# Nanobody substitutions against ribonuclease VapC24

The target is ribonuclease VapC24 from Mycobacterium tuberculosis.

Target sequence: MLSIDTNILLYAQNRDCPEHDAAAAFLVECAGRADVAVCELVLMELYQLLRNPTVVTRPLEGPEAAEVCQTFRRNRRWALLENAPVMNEVWVLAATPRIARRRLFDARLALTLRHHGVDEFATRNINGFTDFGFSRVWDPITSDG

Starting nanobody, numbered sequentially along the chain: QVQLQESGGGLVQAGGSLRLSCAASGSTSITGASGWYRQAPGKEREFVAAIDLGGKAKYRDSVKGRFTISRDNAKNTVYLQMNSLKPEDTAVYYCAAAIEVRGVSRLYWGQGTQVTVSS

The two are predicted to dock like this:
């Protein structure tokens, strides 16, 4: 089962970035697949980024950002993943000396995905996700797949 | 109202060719990536080809070298040229395209066009 990171979804929505065309093409490829899952943690982050003027040149209002997220949630072919009971593992990782603040949120997402049986993960941040037991972590923007 | 409409399907002999077209209706332009899917009876819908706005294409392995996806931005149309057709290419072919409406990019689907390849 494959899942998709926030950065890919964001680029697919944001026409003002050079990554848009490749990200959107990847989503066209995935949209009819039945082995794709999207996590609510990813959609919550996407909503916030779409409204943030320091992230996107043309930030969306609440209703439009919500509609983007709902479009992914309404895809009947995709599984929709909730949270998972992984926080004990997250807090063990949090004690790592010099851990970056963002690493903790990436770990929660990765462990949640693994708990639900996700084994392939598409992301721009390959290095952030290689240590969580995915069989494949790749960047669909720079590869054929 | 945004609608995609496929055309160009039909009956063709094995080894023959067809050209599918997909156009957005009304004043709406295809503003992003587009693609083709197909679904044979009793099977799941499967990816055929995608093209980004810059013209970079990706194909399912079984059609690579036989099918060519293209776009004509002036006509607001996406094409699928299907050559060397085989009976296993028989399916309903669906167009998908990303269209921006009021800042929201959404993926729209056509209703499908039947392609039948006889032996």

All structures and binding effects here are model predictions, so experiments could show something different.

## V104N

What happens when V104 in the binder's CDR3 becomes asparagine?

Prediction: V104N is predicted to diminish binding greatly relative to the starting design, which remains the reference, meaning the best design so far. Valine rests against target E64 and V68, whereas the variant cannot be placed reliably. A polar amide probably suits this helical patch less well than a nonpolar side chain.

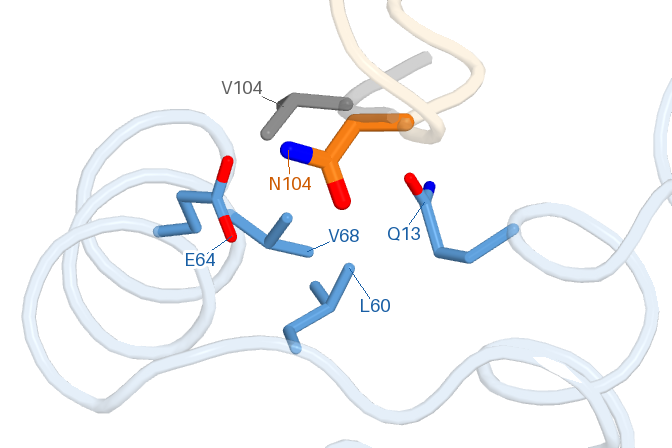
V104N with the old side chain in gray, the new one in orange, and target Q13, L60, E64 and V68 in blue. Each close-up shows one of several predicted models, with close polar atoms joined by dashes; the text goes by what most predictions agree on, which may be fewer bonds.

## K58Y

What does tyrosine do in place of K58 in CDR2?

Prediction: K58Y sharply diminishes modelled binding and is set aside. Lysine makes a salt bridge with target E29 and a hydrogen bond to the backbone of target D144. The variant has no dependable pose, suggesting that this reference relies on those links.

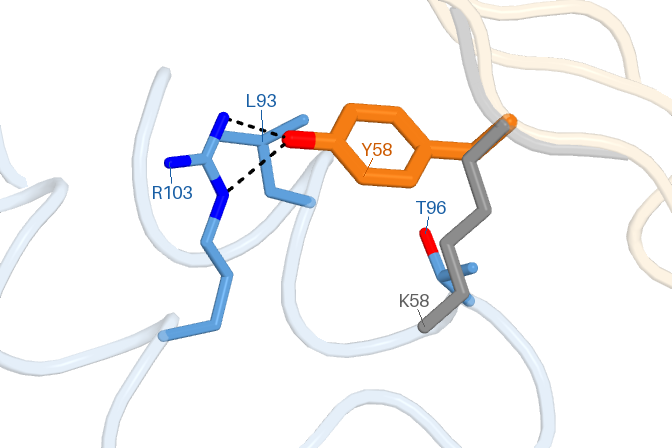
K58Y, with the old binder laid onto the new pose, beside target L93, T96 and R103.

## S105I

How does isoleucine compare with serine at CDR3 position 105?

Prediction: S105I is predicted to boost binding greatly, and this variant becomes the reference. The backbone hydrogen bond to target Q13 persists, and the larger side chain adds packing against target Q13 and R15. Binder V104 and R106 also gain packing against target E67, as does binder L107 against target A31, so the whole loop may sit more snugly.

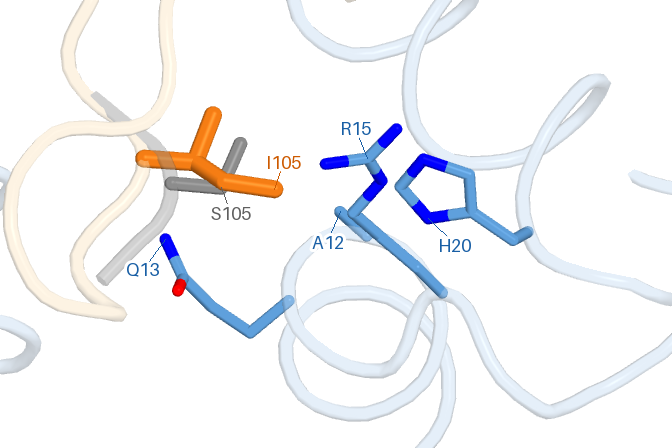
S105I beside target A12, Q13, R15 and H20.

## L107Y

What follows from replacing CDR3 residue L107 with tyrosine?

Prediction: L107Y is expected to diminish binding substantially, so leucine stays. Leucine touches target A31; tyrosine instead reaches target A12, A24 and L27 and hydrogen-bonds to the A12 backbone. Binder T31 gains hydrogen bonds to target R15, but framework Y37 loses its bonds to the backbone of target V28 and E29. Accommodating the hydroxyl may shift the binder at the framework's expense.

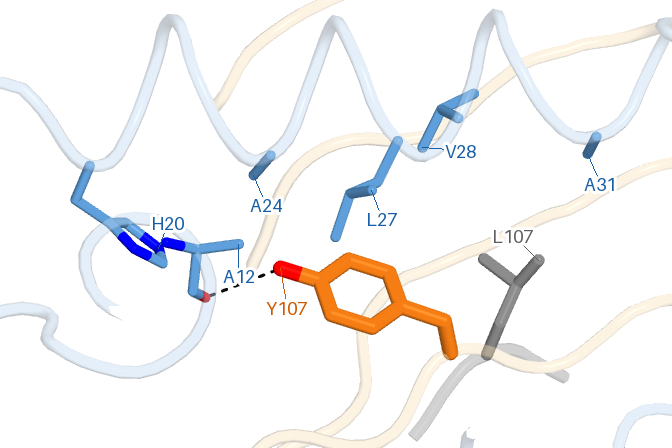
L107Y among target A12, H20, A24, L27, V28 and A31.

## V104A

What if binder V104 is shortened to alanine?

Prediction: V104A greatly diminishes computed binding, and valine is retained. Valine lies against target E64, E67 and V68, while alanine only grazes the area. The salt bridge from binder R106 to target E67 also disappears. Together with V104N, this suggests that the position needs both bulk and nonpolar character.

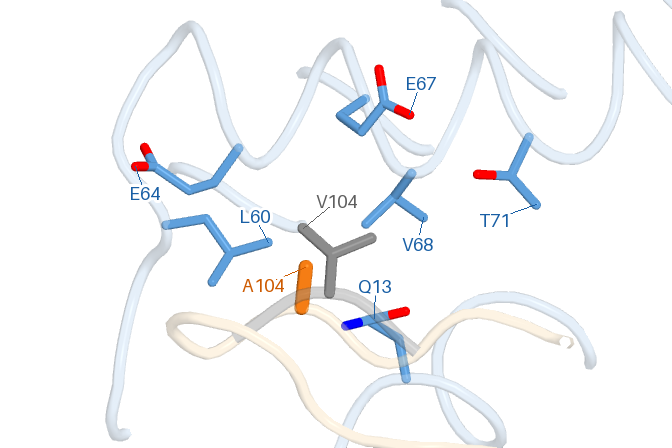
V104A with target Q13, L60, E64, E67, V68 and T71.

## I105A

How does alanine fare in place of binder I105?

Prediction: I105A is predicted to diminish binding severely, leaving the reference unchanged. Isoleucine contacts target Q13 and R15, and the variant yields no trustworthy placement. That packing may help seat CDR3 in this particular sequence.

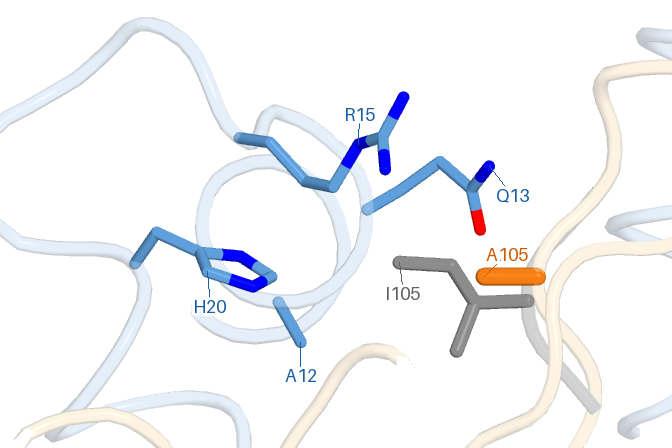
I105A near target A12, Q13, R15 and H20.

## L53R

What is the effect of arginine in place of L53 in CDR2?

Prediction: L53R boosts predicted binding and is carried forward. Leucine scarcely reaches target D21, whereas arginine lies against it, forms a salt bridge and also hydrogen-bonds to the backbone of target R15. The new positive charge may offset repulsion between binder D52 and target D21, apparently outweighing its own closeness to the positive R15.

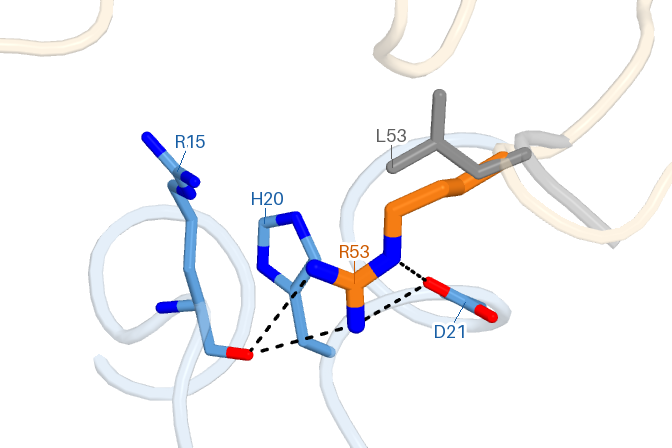
L53R alongside target R15, H20 and D21.

## G32A, G103R and L107F

What happens when G32A in CDR1 accompanies G103R and L107F in CDR3?

Prediction: Together, G32A, G103R and L107F are expected to boost binding, and all three enter the reference. Binder A32 brushes target H20 and A24, where glycine has no stable contact. Binder R103 replaces a glancing contact with packing against target R58, L60 and E64 and a hydrogen bond to the R58 backbone, despite their like charges.

Binder F107 nestles against target L27, A31 and F72, where leucine only skims V28 and A31. A ring without tyrosine's hydroxyl plausibly suits this hydrophobic patch, but no single substitution can be credited.

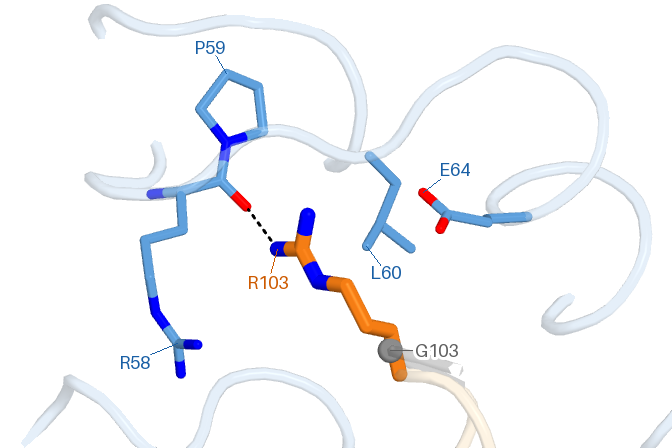
G103R with target R58, P59, L60 and E64.

## A98L

What comes of enlarging CDR3 residue A98 to leucine?

Prediction: A98L leaves modelled binding about the same and is not adopted. Alanine hardly meets target V28, while leucine presses against target A24, L27 and V28. Meanwhile binder R53 loses its packing with target D21, so gains and losses may cancel.

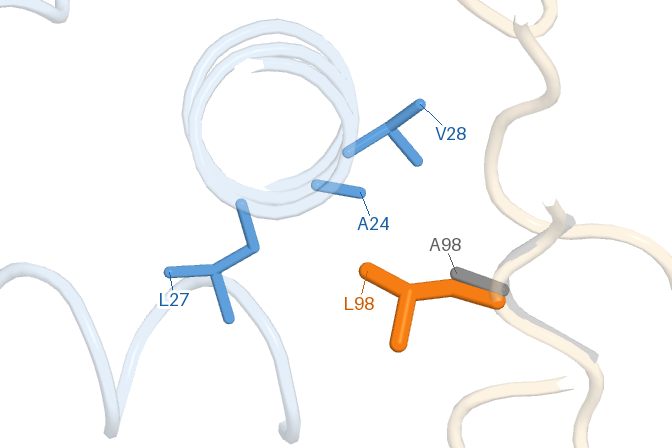
A98L beside target A24, L27 and V28.

## S34V

How does valine compare with serine at CDR1 position 34?

Prediction: S34V is predicted to diminish binding, so serine stays. Both residues make only marginal contact with target V28. Binder F107, however, trades target A31 and F72 for V28, suggesting that the branched side chain indirectly disturbs the ring's fit.

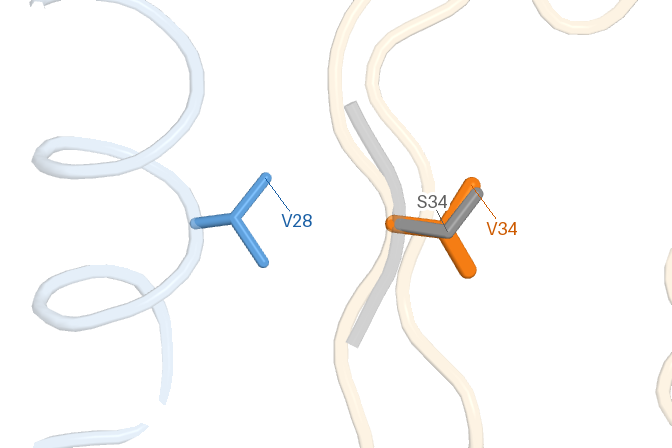
S34V next to target V28.

## T28G, V104I and I105A

What results from combining T28G in CDR1 with V104I and I105A in CDR3?

Prediction: T28G, V104I and I105A together make little difference to computed binding, and the reference stands. Binder position 28 has no lasting target contact either way. Binder I104 keeps valine's packing with target E67 and V68, though not E64. Binder A105 loses packing with target Q13 but retains the backbone hydrogen bond. The contrast with I105A alone could reflect the accompanying substitutions or those adopted since.

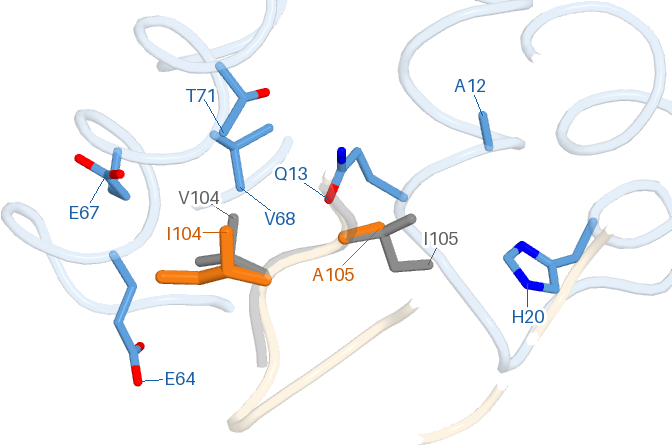
V104I and I105A with target A12, Q13, H20, E64, E67, V68 and T71.

## K58Y in the current reference

What does K58Y do in a binder that now carries A32, R53, R103 and F107?

Prediction: K58Y now leaves predicted binding essentially level, and lysine is kept. Tyrosine gives up the salt bridge with target E29 and lies against target A25 and D144. Binder R53 and G54 gain hydrogen bonds to target R15 and D21, respectively. A better-supported interface may tolerate a substitution that the starting design cannot.

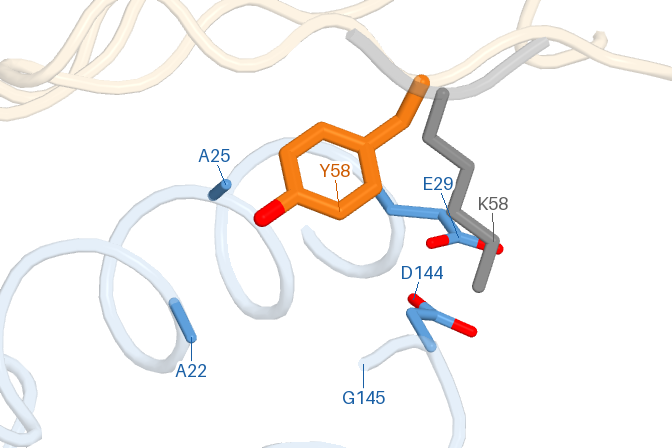
K58Y among target A22, A25, E29, D144 and G145.

## I105G

What if glycine removes the side chain of binder I105?

Prediction: I105G has no clear effect on modelled binding and is not carried forward. Packing with target Q13 goes, but the backbone hydrogen bond, which needs no side chain, survives. In this reference, isoleucine's bulk appears dispensable.

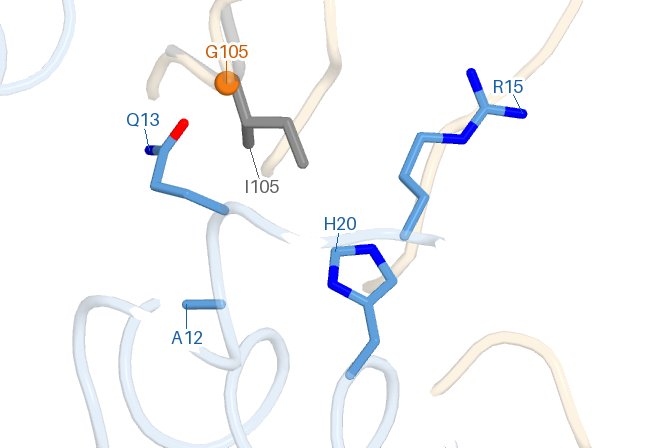
I105G near target A12, Q13, R15 and H20.

## I105K

How does lysine fare at the same binder position?

Prediction: I105K is expected to diminish binding, so isoleucine remains. Lysine keeps the backbone bond to target Q13 and adds hydrogen bonds to target H20 and the A12 backbone. Binder R103 and V104 lose packing with target E64, but they also do so with glycine, so that alone is no explanation. One possible cost is partly burying a positive charge near target R15.

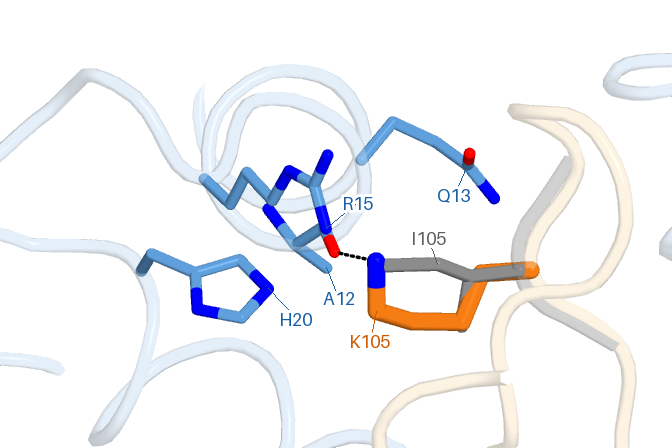
I105K beside target A12, Q13, R15 and H20.

## S29F

What happens when S29 in CDR1 becomes phenylalanine?

Prediction: S29F is predicted to boost binding slightly and joins the reference. Neither residue touches the target consistently. Elsewhere, binder R106 gains packing with target E67, and binder F107 with target W78, but the contacts do not explain how position 29 would cause this.

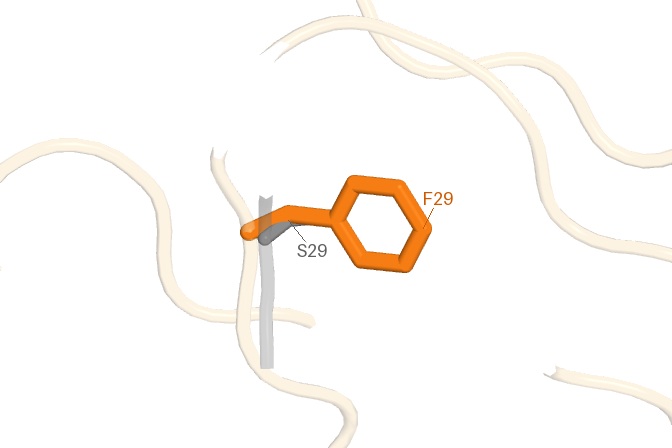
S29F, with no target residue close enough to be drawn.

## The resulting design

The best design overall carries S29F, G32A, L53R, G103R, S105I and L107F. Together they are predicted to boost binding greatly over the start, and the interface is modelled with confidence.

Final sequence: QVQLQESGGGLVQAGGSLRLSCAASGSTFITAASGWYRQAPGKEREFVAAIDRGGKAKYRDSVKGRFTISRDNAKNTVYLQMNSLKPEDTAVYYCAAAIEVRRVIRFYWGQGTQVTVSS

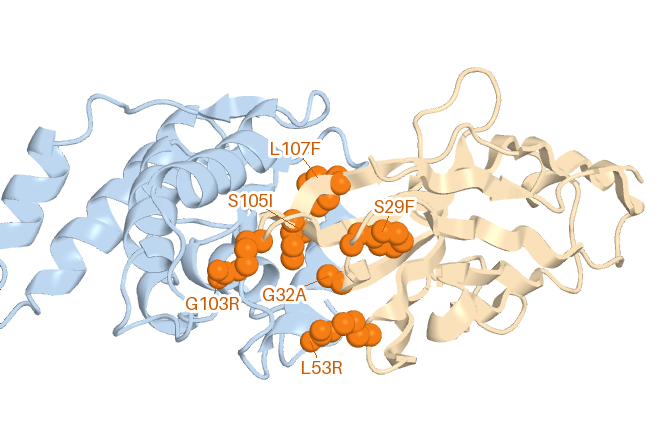
The final complex, with the target in pale blue, the binder in pale orange and side chains that differ from the start as orange spheres.

## What does VapC24 want from a binder?

The predictions favor a CDR3 with well-fitted nonpolar side chains: valine, or possibly isoleucine, at 104 against target E67 and V68, and phenylalanine at 107 against target L27, A31, F72 and W78. Binder position 105 supplies a backbone hydrogen bond to target Q13, and isoleucine is its most dependable residue across backgrounds.

Around these, they favor complementary charges, pairing binder R53, K58, E100 and R106 with target D21, E29, R15 and E67, respectively. Binder R103 hydrogen-bonds to the backbone of target R58, and framework Y37 to that of target V28, E29 and G32.

They disfavor a small or polar residue at binder position 104, tyrosine at 107, lysine at 105 and valine at 34. Tyrosine at 58 and very small residues at 105 are tolerated only in designs with more support elsewhere. Extra contacts alone do not ensure better predicted binding, particularly when existing ones are lost in exchange.